# A nanobody against a fungal SMP domain-containing protein

A surface built from helices and the loops between them poses a mixed chemical problem. Nonpolar side chains need to be covered, while lysines, hydroxyls and exposed backbone need polar partners to replace the water that a binder pushes away. The site here was such a surface, on an SMP domain-containing protein from Sordariomycetidae, and the sequence used may be a single domain of it.

Target sequence: MSTTEQQQLPSREELQQRAVEGHPITTDEVSKIAKTEAELTDGRGPIAGGVAATAQSLKAKQEHFIEVASEVSHKPVNEVTREDAAAVESAEARLLGHRPPKGSTAATIQSIADKNERLMSETKEES

Starting nanobody (VHH): QVQLQESGGGLVQAGGSLRLSCAASGNISGIGSMGWYRQAPGKEREFVAAIAGDRFTLYADSVKGRFTISRDNAKNTVYLQMNSLKPEDTAVYYCASMDDDYWGQGTQVTVSS

The two are predicted to dock like this:
């Protein structure tokens, strides 16, 4: 039997990168990782800080981030606020493990919120 | 500094499609968040779509399901595929670098009934 992709554990970095890129980490995938990790540890099951635990944590953080971002994206865009951006930033930072950088979802929503605030100020002054 | 160049605008009938392109040049290292805004005559400029990284996308409610933003990192180009166009989609469409607050000059999209 070949020792190819079905018998290898992804690295934590690979899982992190996939989650950040928006590729879903599925329940089936976590289960397969957990089984493979248990086989490599002679059936002792997932270990604290192991690949399966990392995958489960990333899956949960990804799902939360998507939920928070989705709620913002369902608002009328002209009603997106800096508070909305902060909520997305918090969820994204948990997923990334650090402050969201340029090009992130949180940075994008922040830019939208800032532009909304500027437009609202201009409209108010004209009225 | 980043320079943005839009193309692909034009006149199309309702129900039709257009694909907008935005080519980025200059100091584009690290740009990950690109977006599209539009401004119709007599209306406020509004968000249309944004892409962060390779696959993370956000859309305004009015365009969800009809518009698709994508990017080709090798060409430093962001696309907006606009399907099922409606007269209310008529506007000047602006490409934006969200992180650096750079804007293109805009491309006119006109959807006739």

Nothing was measured in the lab: every structure and every effect came from a computational prediction. Residues are numbered sequentially along each chain, without an antibody numbering scheme.

In the starting model, the nanobody's Phe47 and Phe56 lay against target helices, while three aspartates in its CDR3 met the target's Lys102 and Lys115. Each mutant was built on the best design so far, the baseline, and compared with it.

## S33V

The CDR1 mutation S33V was predicted to be deleterious. Ser33 had rested against the target's Gly103 and hydrogen-bonded to its Thr108, whereas the valine mutant could not be placed on the target with confidence. Valine is bulkier and has no hydroxyl, so either crowding or the lost bond could have been responsible. Serine stayed.

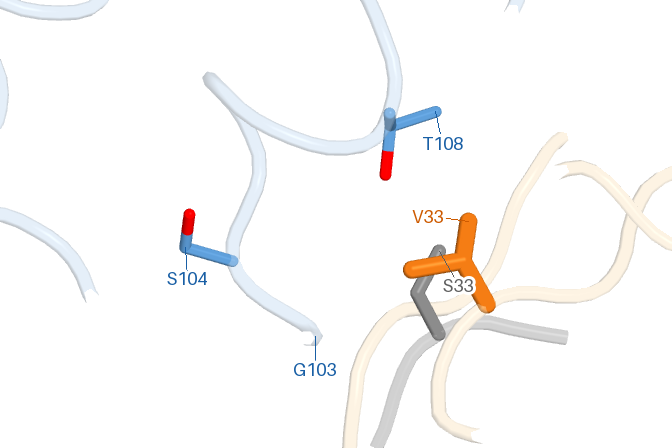
S33V, with the old side chain in gray, the new one in orange, and the target's Gly103, Ser104 and Thr108 in blue. Dashes in these pictures mark polar contacts in a single prediction; the text counts only contacts that most of the models share.

## M98V

With M98V in CDR3, the nanobody was predicted to bind far more tightly, and this mutant became the baseline. Both side chains lay against the target's Thr108 and Ile112, but the backbone hydrogen bond from position 98 moved from target Ser111 to Lys115.

The polar contacts nearby rearranged too. The nanobody's Tyr37 gained a hydrogen bond to Lys115, Asp99 formed a salt bridge with Lys102, and Asp100 switched from Lys102 to Lys115. The shorter, less flexible valine may have let the loop settle better between the two lysines.

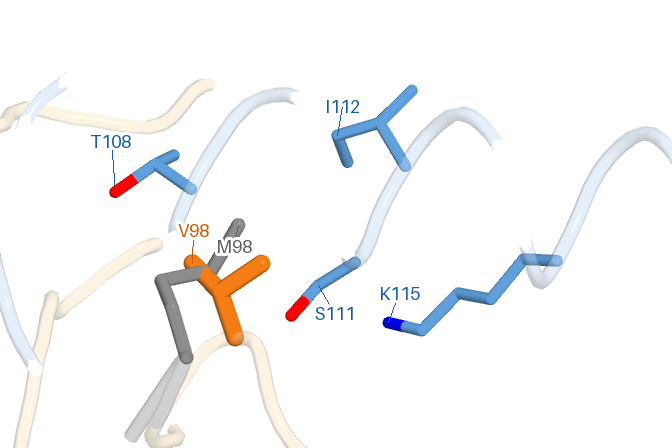
M98V beside the target's Thr108, Ser111, Ile112 and Lys115.

## F56T, D100Y and D101Q

Combining F56T in CDR2 with D100Y and D101Q in CDR3 gave a mutant that came out far behind in the prediction and was dropped. In the baseline, Phe56 covered the target's Ala69, Ser73, Thr105 and Ile109, while Asp100 and Asp101 paired with target Lys115 and Lys102, respectively. The mutant had no reliable binding geometry. An aromatic ring and two charges had gone at once, so their effects could not be separated.

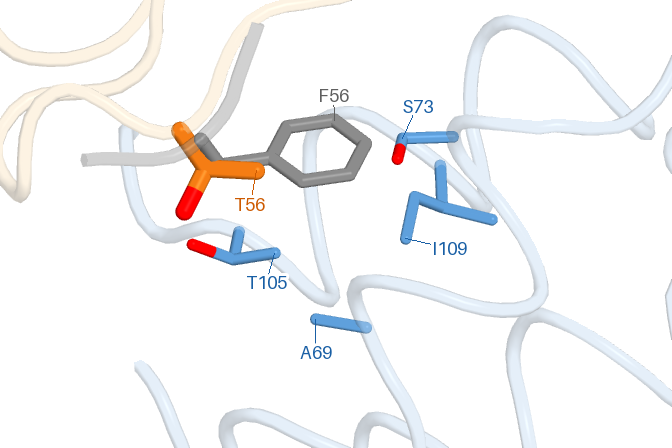
F56T laid onto the earlier design's pose, with the target's Ala69, Ser73, Thr105 and Ile109.

## G32R, D100S and D101N

G32R in CDR1, together with D100S and D101N, was predicted to be very harmful and was not kept. Gly32 had only grazed the target's Lys102 and Gly103, and the two aspartates had formed salt bridges. No dependable complex emerged for the mutant. Removing two acids and adding an arginine plausibly suited the target's lysines poorly, although the arginine's bulk may also have mattered.

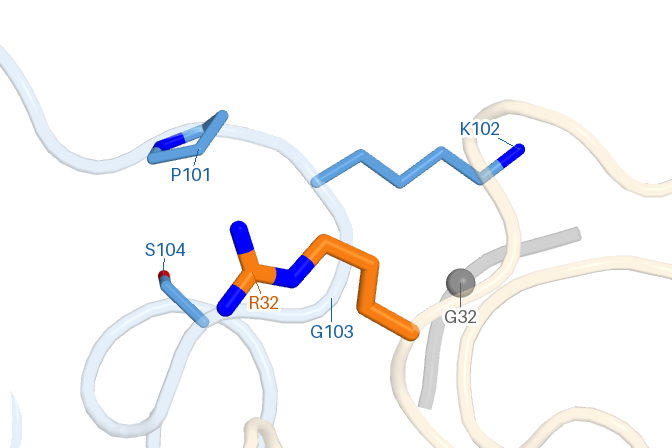
G32R superimposed on the earlier design's pose, near the target's Pro101, Lys102, Gly103 and Ser104.

## A52K

The CDR2 mutant A52K was predicted to bind much more weakly, so alanine was retained. Its methyl group had sat against the target's Thr105 and Thr108, and with lysine the model found no convincing placement. There was probably too little room for a long side chain whose charged tip also needs water or an acidic partner.

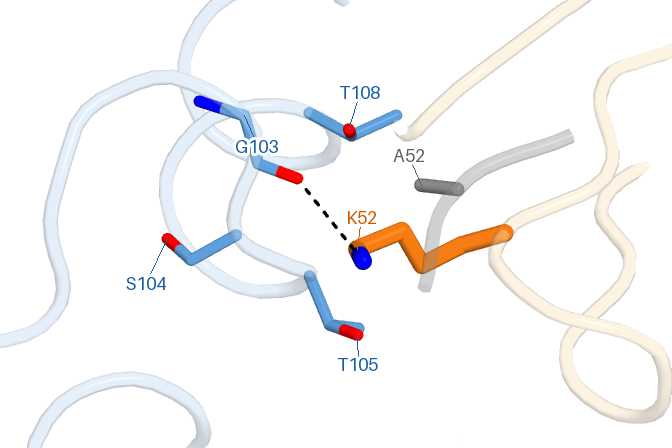
A52K among the target's Gly103, Ser104, Thr105 and Thr108.

## G32S

G32S was predicted to be neutral, and the baseline stood. Like glycine, serine only brushed the target's Lys102 and Gly103. The nanobody's Val98 gained contact with target Ser111, while its Gly30 lost a backbone hydrogen bond to Lys102. Position 32 seemed able to take a small side chain without profiting from it.

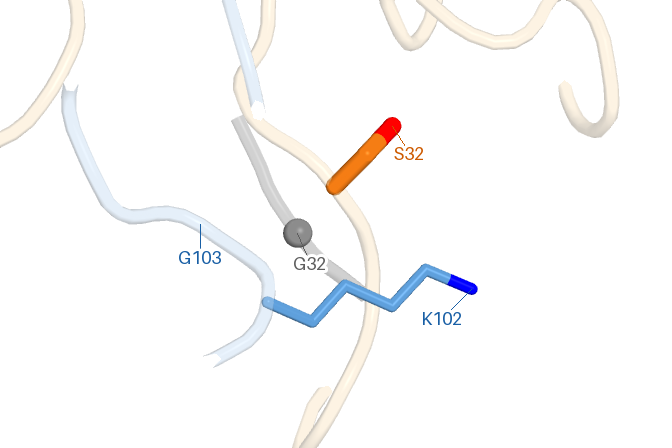
G32S next to the target's Lys102 and Gly103.

## S33P, D54Y and D101N

A mutant carrying S33P, D54Y and D101N, one in each CDR, fell far behind in the prediction and was discarded. Ser33 had hydrogen-bonded to the target's Thr108 and Gly103 backbone; proline touched both residues but bonded to neither. Asp54 had lacked a steady partner, and Tyr54 reached target Gly22, which the nanobody's Arg55 no longer lay against. Asn101 kept only a faint contact with target Lys102 in place of a salt bridge.

Trading polar bonds for simple contact was a plausible cause, but no single mutation could be blamed.

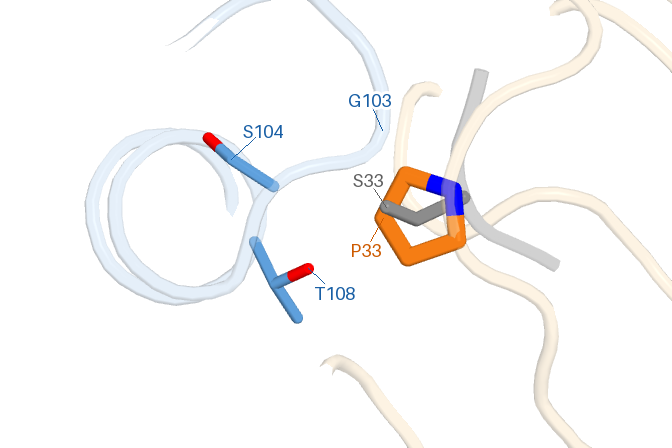
S33P with the target's Gly103, Ser104 and Thr108.

## Y59S

The prediction rated Y59S, in CDR2, as harmless, though it did not displace the baseline. Tyrosine and serine alike made only marginal contact with the target's Val77. That a whole ring could go without consequence suggested that it contributed little to the interface.

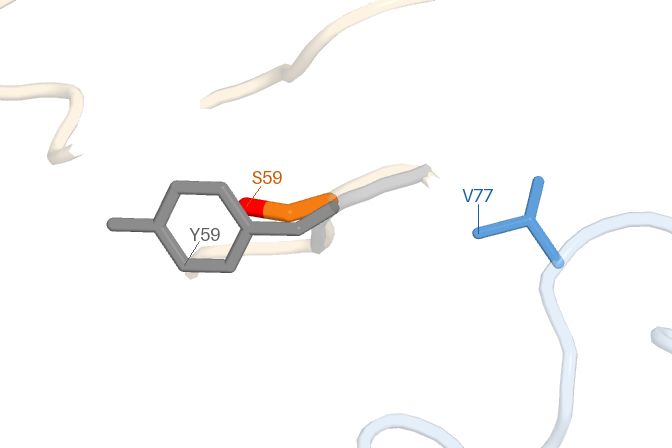
Y59S near the target's Val77.

## L58H

L58H, also in CDR2, was predicted to be strongly deleterious. Leu58 had nestled against the target's Ser73 and Val77, and the histidine mutant yielded no trustworthy pose. A flat, polar imidazole was probably a poor substitute for a branched hydrocarbon on this largely nonpolar patch. Leucine remained.

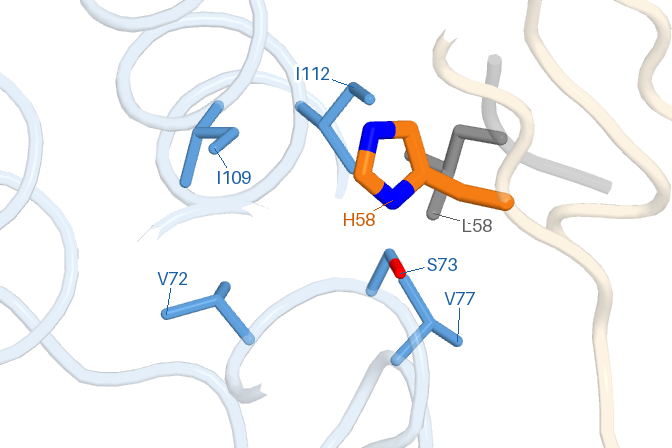
L58H facing the target's Val72, Ser73, Val77, Ile109 and Ile112.

## G53T, R55G and D99E

G53T and R55G in CDR2, with D99E in CDR3, came out ahead in the prediction, and all three entered the baseline. Gly53 had scarcely reached the target's Gly103. Thr53 lay against it and hydrogen-bonded to its backbone through both main chain and side chain. Gly55 gave up the arginine's packing and hydrogen bond with target Gly22. Glu99 exchanged the aspartate's salt bridge for packing against target Lys102 and Ala107 and a hydrogen bond to the Gly103 backbone.

Elsewhere, the nanobody's Asp100 returned from Lys115 to Lys102, and Val98 eased away from target Thr108. Asp54 gained a hydrogen bond to target Thr105 but came close to the like-charged Glu92. Glycine leaves its backbone accessible, so a better grip on Gly103 may explain the gain, although none of the three mutations was tested alone.

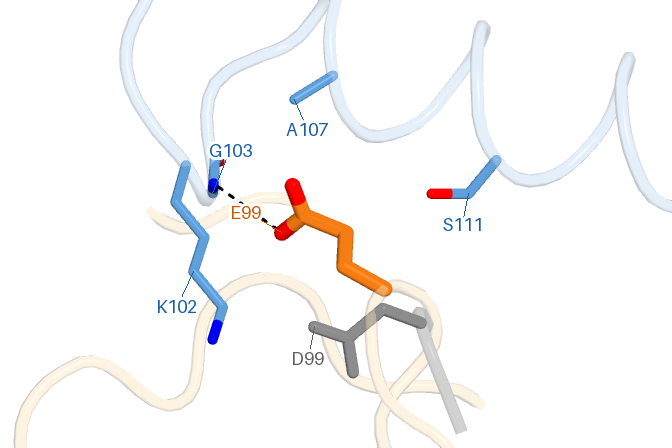
D99E with the target's Lys102, Gly103, Ala107 and Ser111.

## F56R

F56R was predicted to weaken binding greatly and was rejected. Phenylalanine had spanned the target's Ala69, Ser73, Thr105 and Ile109. Arginine kept only Thr105 among these and reached toward target Phe65. The nanobody also lost the hydrogen bond from Asp54 to Thr105 and the contact between Asp61 and target Pro76. Despite its size, a flexible, charged side chain apparently could not cover this patch as the ring did.

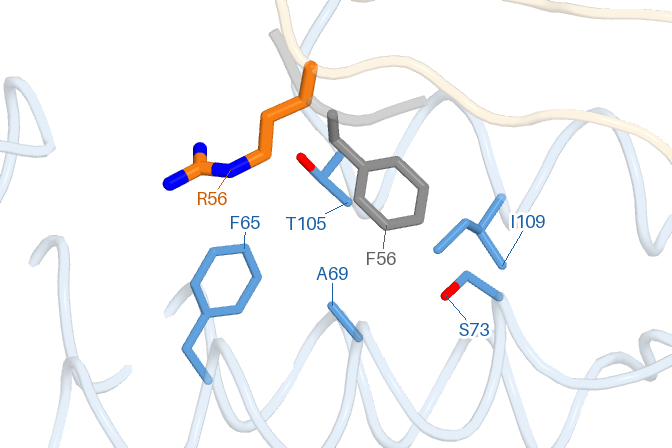
F56R beside the target's Phe65, Ala69, Ser73, Thr105 and Ile109.

## F56S

For F56S, the predicted effect was very harmful, and Phe56 stayed. Serine hydrogen-bonded to the target's Thr105 but replaced none of the ring's packing. The contacts of the nanobody's Asp54 with Thr105 and Asp61 with Pro76 vanished again, as did the bond from Tyr37 to target Lys115. Taken with the arginine result, this suggested that a broad nonpolar face here helped seat the whole nanobody.

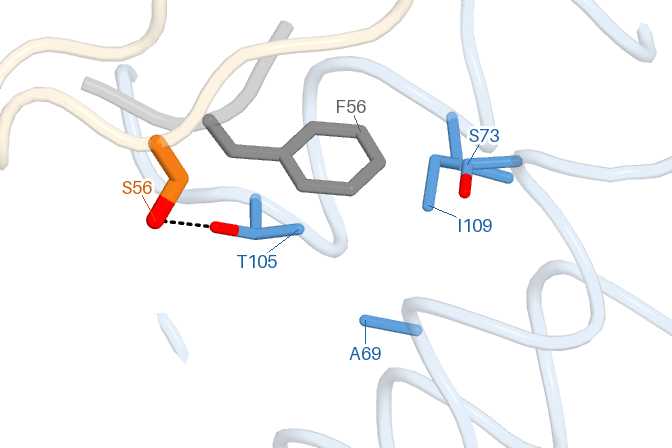
F56S with the target's Ala69, Ser73, Thr105 and Ile109.

## D54H

The D54H mutant came out about level in the prediction, leaving the baseline unchanged. Asp54 had hydrogen-bonded to the target's Thr105 while sitting near its Glu92, and histidine lay against target Glu21 instead. Relief of charge repulsion may have offset the lost bond, or neither may have mattered much.

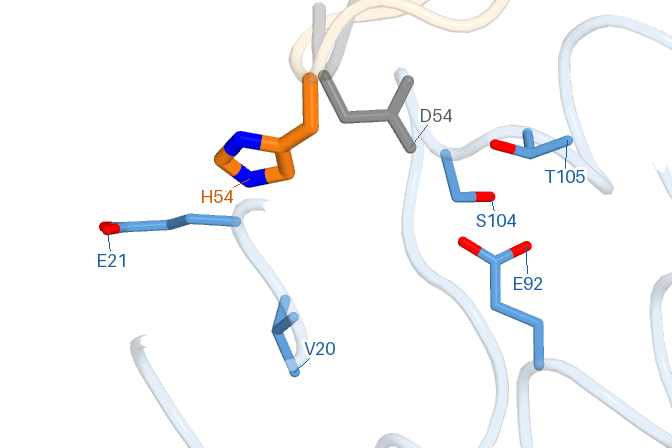
D54H among the target's Val20, Glu21, Glu92, Ser104 and Thr105.

## G30Y

In CDR1, G30Y made no real difference to predicted binding and was not adopted. Glycine's backbone hydrogen bond to the target's Lys102 gave way to tyrosine packing against the same residue. Lysine offers a hydrocarbon stem as well as polar groups, and the two ways of engaging it seemed roughly equivalent.

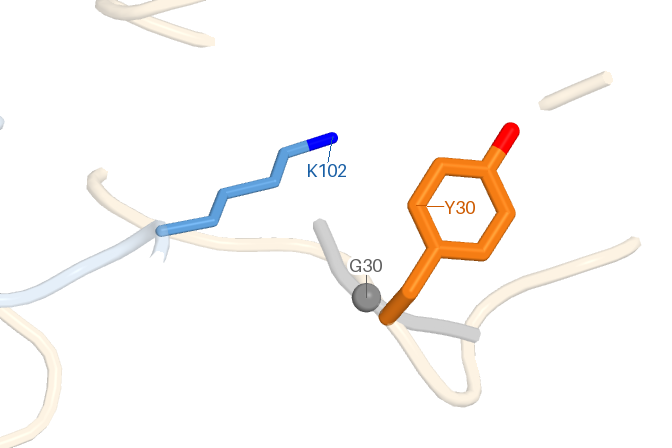
G30Y alongside the target's Lys102.

## A52P

A52P put the nanobody far behind in the prediction, and alanine was kept. In this baseline, Ala52 lightly touched the target's Gly103, Ser104, Thr105 and Thr108. Proline pressed on Ser104 and Thr105, while the nanobody's Phe56 gained contact with target Phe65, and Leu58 with Thr108 and Ile109. However, the hydrogen bonds from Tyr37 to Lys115 and from Asp54 to Thr105 disappeared, along with Asp54's approach to Glu92.

Proline's added bulk and constrained backbone probably shifted the fit. As with lysine, the position seemed intolerant of something larger than alanine.

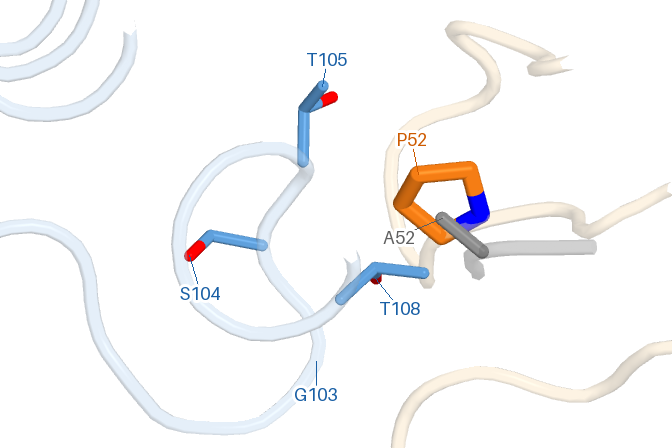
A52P against the target's Gly103, Ser104, Thr105 and Thr108.

## D54L

D54L was predicted to be neutral, so aspartate remained. Leucine left the target's Thr105 and Glu92 and rested on its Val20 and Glu21. With acidic, imidazole and aliphatic side chains faring alike, position 54 looked permissive.

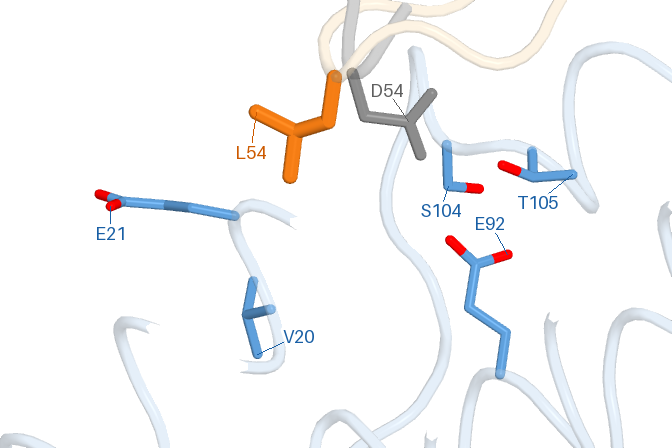
D54L near the target's Val20, Glu21, Glu92, Ser104 and Thr105.

## V98Y

With V98Y, the nanobody was predicted to bind more weakly, and valine was retained. Val98 by now only skimmed the target's Thr108, Ser111 and Ile112, whereas tyrosine lay firmly on Ser111. The nanobody's Tyr37 still touched target Lys115 but lost its hydrogen bond, and Asp61 lost contact with target Pro76. Since valine outdid both methionine and tyrosine, its merit probably lay in being compact enough to let neighboring contacts form.

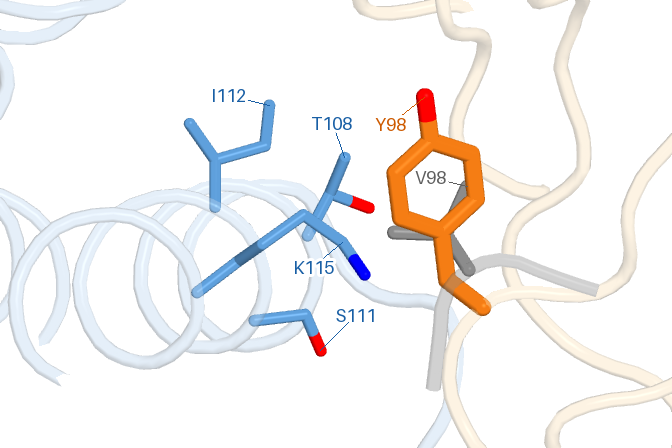
V98Y with the target's Thr108, Ser111, Ile112 and Lys115.

## The final design: G53T, R55G, M98V and D99E

The best design carried these four mutations. It came out far ahead of the starting nanobody in the prediction, with a confidently modelled interface.

Final sequence: QVQLQESGGGLVQAGGSLRLSCAASGNISGIGSMGWYRQAPGKEREFVAAIATDGFTLYADSVKGRFTISRDNAKNTVYLQMNSLKPEDTAVYYCASVEDDYWGQGTQVTVSS

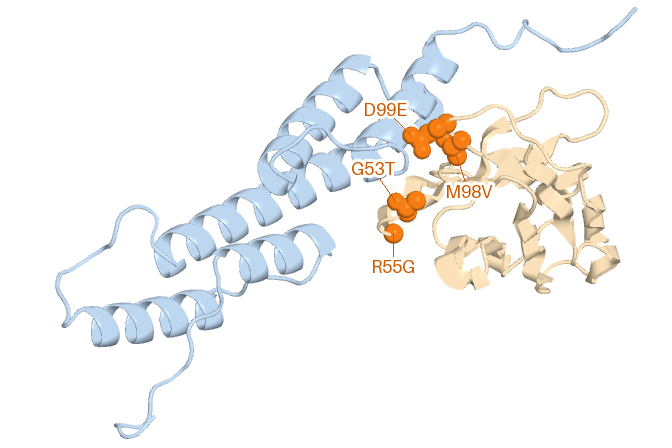
The final complex, with the target in pale blue, the nanobody in pale orange, and side chains that differ from the start as orange spheres.

## What this target wants from a binder

The predictions favored nonpolar cover for the target's helices: the nanobody's Phe56 over Ala69, Ser73, Thr105 and Ile109, and Leu58 beside Ser73 and Ile112. Polar or charged replacements at either position were costly. Framework Phe47 covered target Val77 and Ile112 but was never varied.

Along the target's loop and the following helix, the predictions favored well-placed polar groups. The nanobody's Ser33 bonded to Thr108, Thr53 and Glu99 to the Gly103 backbone, and Tyr37 to Lys115, while Asp100 paired with Lys102. Support for Thr53, Glu99 and the CDR3 aspartates came only from combined mutations, and Tyr37 was not tested.

Compact side chains were preferred at nanobody positions 52 and 98, namely alanine and valine, while positions 30, 32, 54 and 59 tolerated the single substitutions tried. The changes to avoid, on these predictions, were adding bulk at 52 or 98, removing the hydroxyl at 33, making 56 or 58 polar and, less certainly, stripping CDR3 of its acids.